Substitutions in a nanobody against a Terrisporobacter OB-fold protein

The target is an OB-fold protein from Terrisporobacter, possibly one domain of it: MFIVLIFISDIFSLSKNVKIEIDVDKLLDAYKKSEYWSDKKYEGKYIKLKAIIWHIDLDEKNNTLSIKLKGNDTYKLEATAYDITPRCIEYIENMYEGKDITIYGNFDREENKFIIYMRYFK

The starting nanobody, numbered sequentially like the target, is: QVQLVESGGGLVQSGDSLRLSCTASGRTVSSALMGWYRQAPGKRRELVADIFRVGTIRYADSVKGRFTISRDNTKDTVYLQMNSLKPEDTAVYYCNAQYPDEDDGYWGKGTQVTVSS

A model of the two together, with the target as the first chain:
Amino acid sequence: MFIVLIFISDIFSLSKNVKIEIDVDKLLDAYKKSEYWSDKKYEGKYIKLKAIIWHIDLDEKNNTLSIKLKGNDTYKLEATAYDITPRCIEYIENMYEGKDITIYGNFDREENKFIIYMRYFK
Amino acid sequence: QVQLVESGGGLVQSGDSLRLSCTASGRTVSSALMGWYRQAPGKRRELVADIFRVGTIRYADSVKGRFTISRDNTKDTVYLQMNSLKPEDTAVYYCNAQYPDEDDGYWGKGTQVTVSS
């Protein structure tokens, strides 16, 4: 299951097919300037986001990984992967709070919360 | 219920040093992502330095090598040692605390730092 979510779409998108690449700081700045124009550019889109790990929640019972990413005083960011595999858990062991992470996934916004449905991370 | 009180700001000359302090009450600093932010007039609030619960430290590029964040868990206090101050460092400096179990963070009222040339 995790392999299907990560390998099919995200491999094709790794370098040349990802149309939207942004650092989290610039994404937050864009939303502070204009939520309307930022939603037109980012909402519902597949993005490559460079961010900083703030907190890691691994729900092993449901094979769900949630990563809170460093946001600002207005916007909170969370990236979620469902149906993760045991091999993915080995990579999670190298994650820690304050580490840089690159997340590939579909972006959604609910008010002041940004949600990235992760397909791939490194 | 968490309160953050900054202190140590002031008026100094270019090249001087200042040490800011942020004391927390209500919850410990050791259980939070603690950070220093600054806001100059007409500009957006920007990150200066963070110290994560596990001890990871990050700095804005503009202050690397000049500023040092540190934490004293016994006093529930986070510090920002600011060396080689420049007029561009003039801003109100804010302490911030984020806890994993709370959606909203906490902000202090800020302390003014003014660096004249």

Every structure and outcome here is a computational prediction, with no binding measured.

The first mutant, V54A/R58K/Y99G, is a far poorer predicted binder than the starting design. It has no reliable pose. The binder's Val54 and Tyr99 only graze the target, whereas its Arg58, in CDR2, lies against target Ile52, hydrogen-bonds to the backbone of target Gly98 and forms a salt bridge with target Asp100. Lysine keeps the charge but lacks arginine's broad guanidinium group, a plausible cause that three simultaneous substitutions leave unproven.

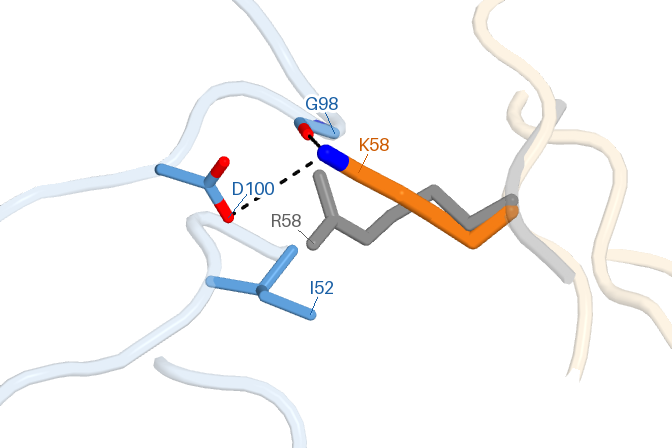
R58K beside target Ile52, Gly98 and Asp100, with the old side chain gray, the new one orange and target residues blue. These views use one predicted model apiece and draw its polar contacts as dashes; the text goes by what most predictions agree on, which may be fewer bonds.

V54N gives a better predicted binder and becomes the incumbent. Where valine hardly reaches target Glu97, asparagine rests against it and hydrogen-bonds to its backbone, suggesting that a small polar side chain suits this loop. Nearby, binder Arg53 gains a backbone bond with target Trp54, while binder Thr56 loses its bond to target Glu97.

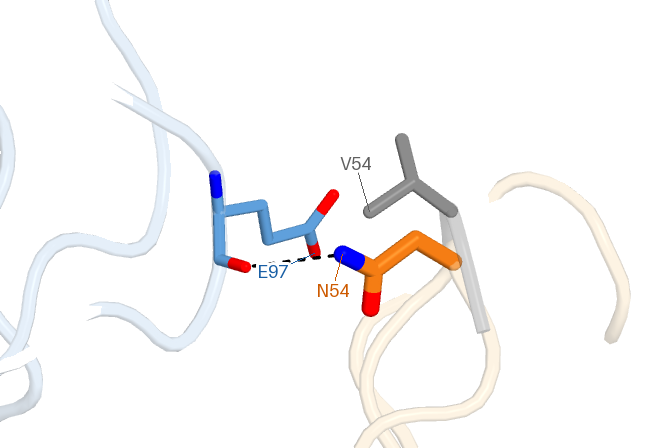
V54N beside target Glu97.

With D50L/R58G/D104V, the nanobody is a much poorer predicted binder than the incumbent. The model cannot place it with confidence. Leucine cannot reproduce the salt bridge from binder Asp50 to target Lys70, and glycine removes the Arg58 side chain altogether. Either loss could matter, while binder Asp104 has little contact to lose.

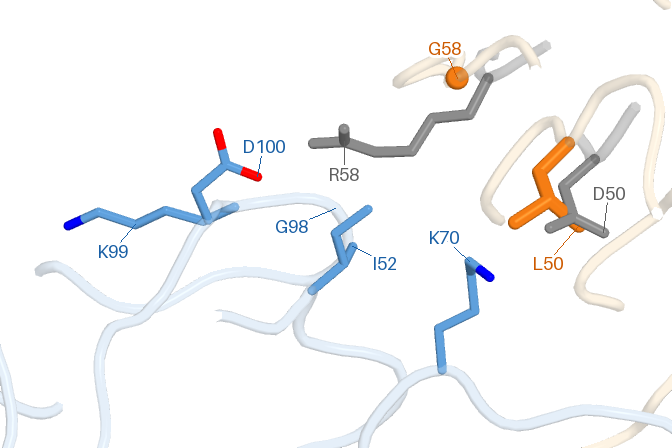
R58G and D50L near target Ile52, Lys70, Gly98 and Asp100.

F52N/R53Y/R58A is a far poorer predicted binder. No dependable pose emerges. In the incumbent, Phe52 covers target Ile52, Trp54, Glu97 and Gly98, and Arg53 bonds to target His55 and pairs with target Glu97. The mutant gives up a hydrophobic ring and two positive charges at once, so the blame cannot be divided.

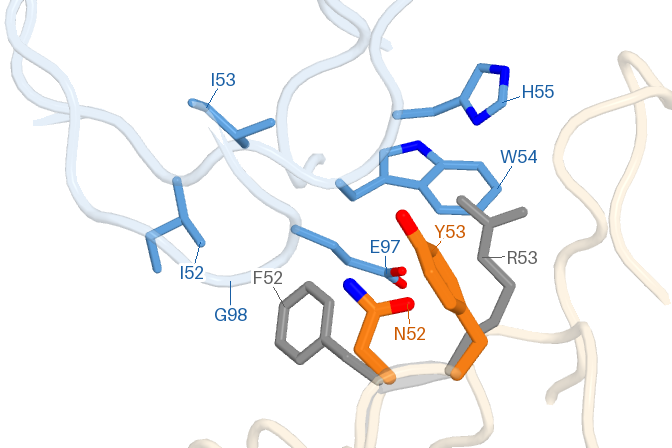
F52N and R53Y near target Ile52, Trp54, His55 and Glu97.

N54R/R58M/P100F also yields a much poorer predicted binder. Its placement is uncertain. Methionine cannot pair with target Asp100, and bulkier residues replace both binder Asn54 and the CDR3 Pro100 that sits against target Trp54 and His55. Lost charge and crowding are both possible explanations.

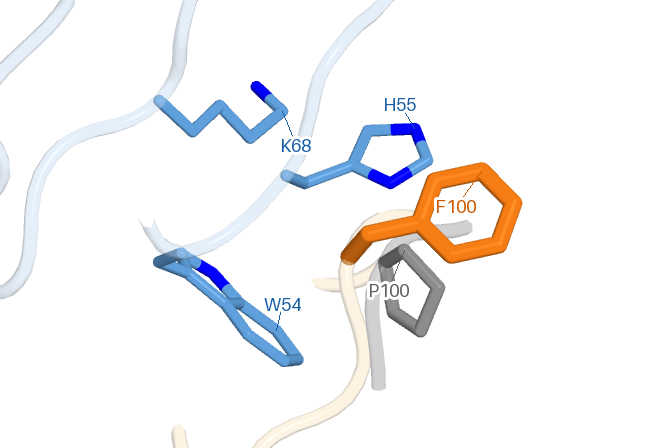
P100F near target Trp54, His55 and Lys68.

P100L is about as good a predicted binder as the incumbent, which stays. Leucine lies on target Trp54 and His55 just as proline does, so this surface seems to accept another aliphatic side chain. Elsewhere, gains and losses roughly offset: binder Arg44, for example, leaves target Lys32 and pairs with target Asp29.

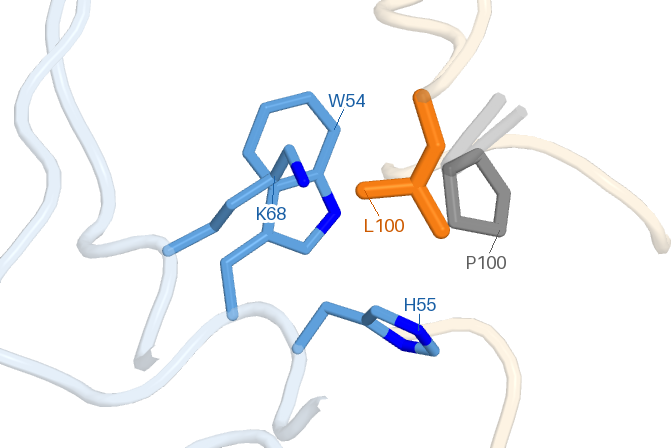
P100L near target Trp54, His55 and Lys68.

Y99H makes a poorer predicted binder. Both side chains merely brush target Trp54, so local contacts do not explain the result. The binder's framework does lose contacts with target Lys32 and Asp73, hinting at an indirect effect.

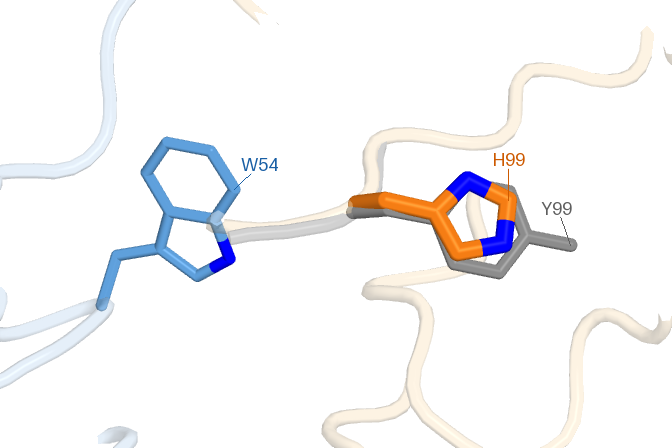
Y99H beside target Trp54.

Y99K, at the same position, is likewise a poorer predicted binder. Lysine too scarcely meets target Trp54. Binder Pro100 gains a backbone bond to target Lys68, but binder Asp50, Phe52 and Arg53 each lose a contact. Tyrosine may help shape CDR3 in a way that neither replacement can.

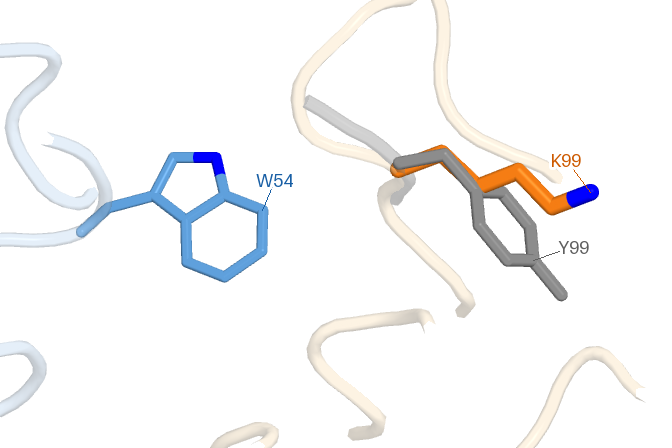
Y99K beside target Trp54.

The mutant P100N is a poorer predicted binder. Asparagine stays against target Trp54 and His55, adds a hydrogen bond to the histidine and bonds through its backbone to target Lys68. However, binder contacts with target Lys32, Asp73 and the Trp54 backbone disappear. Since leucine is tolerated, this position may prefer nonpolar packing to extra hydrogen bonds.

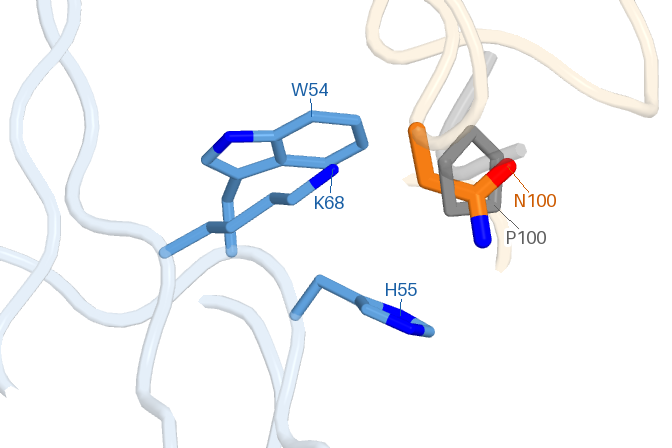
P100N near target Trp54, His55 and Lys68.

R53K/Q98N/D103E is a better predicted binder and takes over as the incumbent, carrying Asn54 with it. Binder Lys53 preserves arginine's interactions with target Trp54, His55 and Glu97, including the salt bridge, and binder Asn98 meets target Trp54 as glutamine does. Binder Glu103 makes a backbone hydrogen bond to target Lys76, which aspartate only skims. That bond may help, but no substitution is tested alone, and framework contacts from Tyr37 to target Asp73 and from Arg45 to target Lys32 are lost.

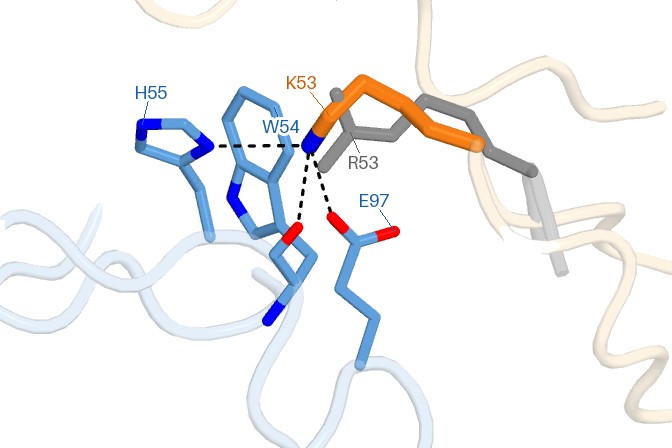
R53K near target Trp54, His55 and Glu97.

F52L produces a far poorer predicted binder than the new incumbent. This single substitution is enough to leave the pose unresolved. Leucine is hydrophobic too, so the patch around target Ile52 and Trp54 probably needs the breadth and flatness of the phenyl ring.

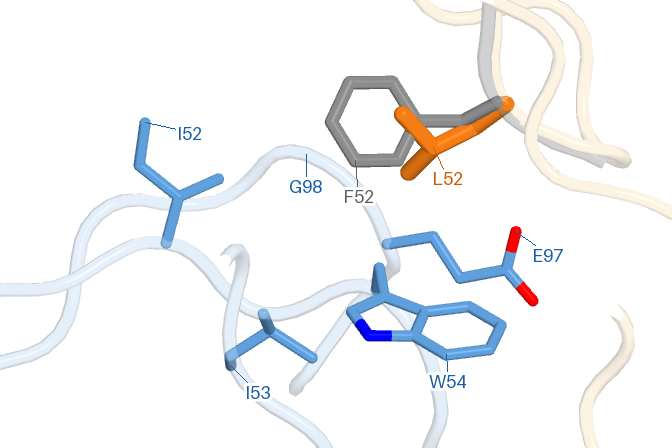
F52L near target Ile52, Trp54, Glu97 and Gly98.

For L33T/D50F/T56I, the result is a much poorer predicted binder. No credible pose is found. In the incumbent, CDR1 Leu33 lies against target Trp54 and Lys70, and Asp50 balances that lysine's charge, while Thr56 is peripheral. A shorter side chain at 33 and an uncharged ring at 50 may together strip the lysine of its partners.

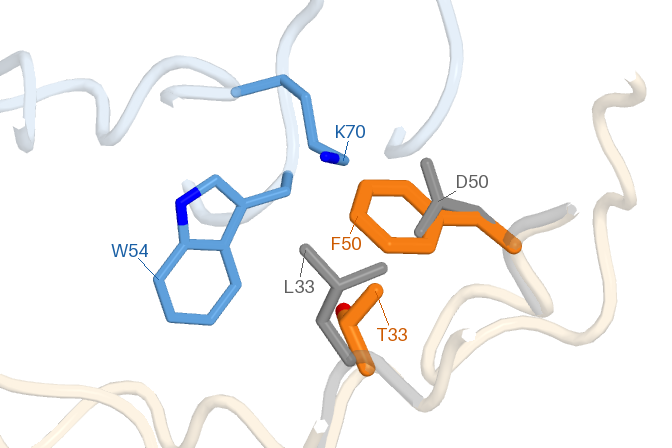
D50F and L33T near target Trp54 and Lys70.

K53R/R58L/G105F is a far poorer predicted binder. Here a pose survives to be inspected. Binder Arg53 keeps most of lysine's contacts, and binder Phe105 adds packing on target Lys76. Binder Leu58 still touches target Ile52, but the bond to target Gly98 and the salt bridge to target Asp100 are gone. That loss is the likeliest cause, although it is not isolated.

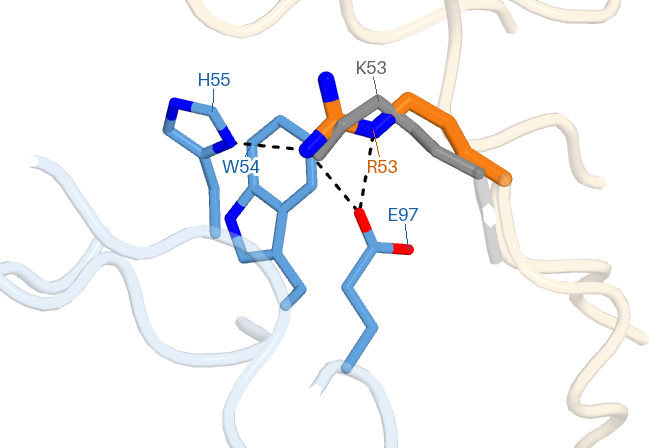
K53R near target Trp54, His55 and Glu97.

The substitution F52Y gives a far poorer predicted binder. The pose shifts: the ring leaves the Ile52 and Trp54 patch for target Tyr82, and binder Lys53 loses its backbone bond to target Glu97. Tyrosine adds only a hydroxyl, so the original site apparently lacks room or a polar partner for it.

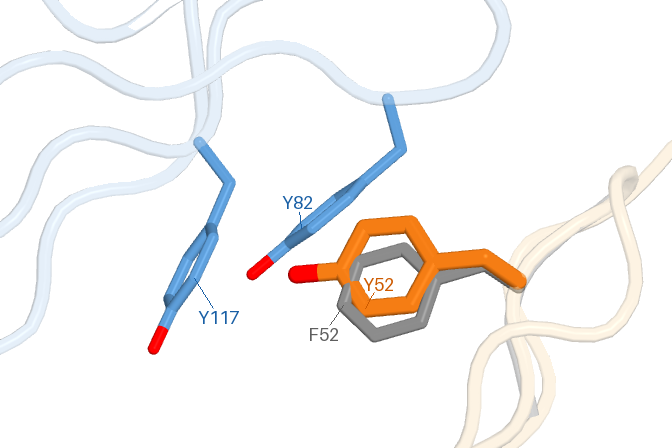
F52Y with target Tyr82 and Tyr117.

L33V/N54K/P100A comes out as a much poorer predicted binder. The model settles on no trustworthy pose. Valine and alanine shrink two binder side chains that contact target Trp54, and lysine displaces the asparagine bonded to target Glu97. Reduced cover of the tryptophan is one possible reason.

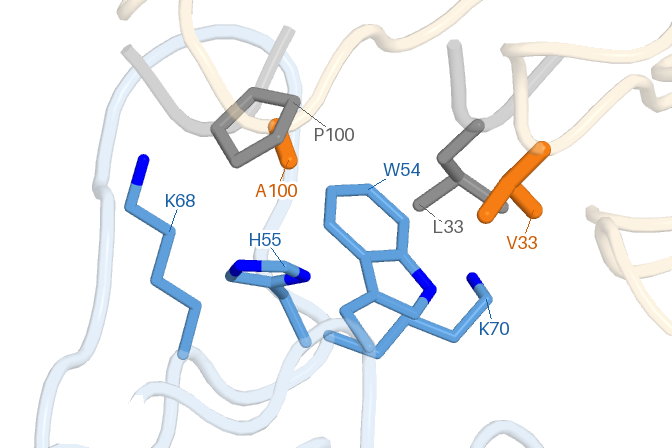
P100A and L33V near target Trp54, His55, Lys68 and Lys70.

N54G/R58Y/P100V is a far poorer predicted binder. Its position on the target is again undetermined. Glycine removes the binder's Asn54 amide, tyrosine cannot form the salt bridge to target Asp100, and valine alters the surface offered to target Trp54 and His55. Their separate effects are unknown.

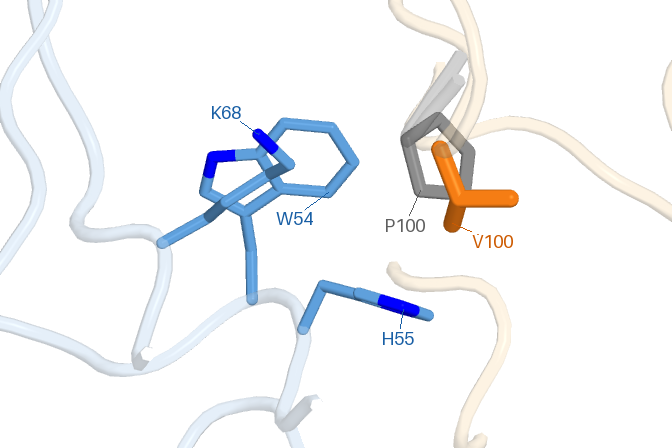
P100V near target Trp54, His55 and Lys68.

The best design is therefore R53K/V54N/Q98N/D103E, a far better predicted binder than the start, with a moderately confident interface: QVQLVESGGGLVQSGDSLRLSCTASGRTVSSALMGWYRQAPGKRRELVADIFKNGTIRYADSVKGRFTISRDNTKDTVYLQMNSLKPEDTAVYYCNANYPDEEDGYWGKGTQVTVSS

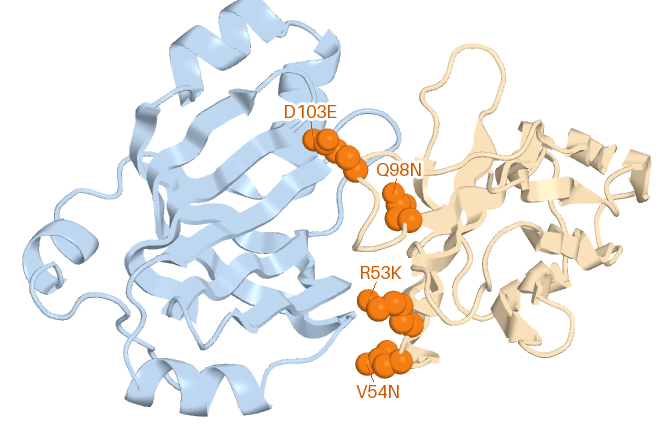
The final complex, with the target pale blue, the binder pale orange and the substituted side chains as orange spheres.

The predictions favor nonpolar cover for target Trp54 and its neighbors, surrounded by matched charges. Binder position 52 wants phenylalanine, with neither leucine nor tyrosine serving. Position 100 accepts proline or leucine but fares worse with asparagine, and Leu33 and Asn98 complete the cover. Around it, the favored design has a positive side chain at 53 and asparagine at 54 for target Glu97, Asp50 for target Lys70, Arg58 for target Gly98 and Asp100, and Glu103 beside target Lys76. Every mutant lacking Arg58 or Asp50 is a far poorer predicted binder, though always with other substitutions present. The predictions argue against removing these charges, and against swapping binder Tyr99 for histidine or lysine, despite how little it touches the target.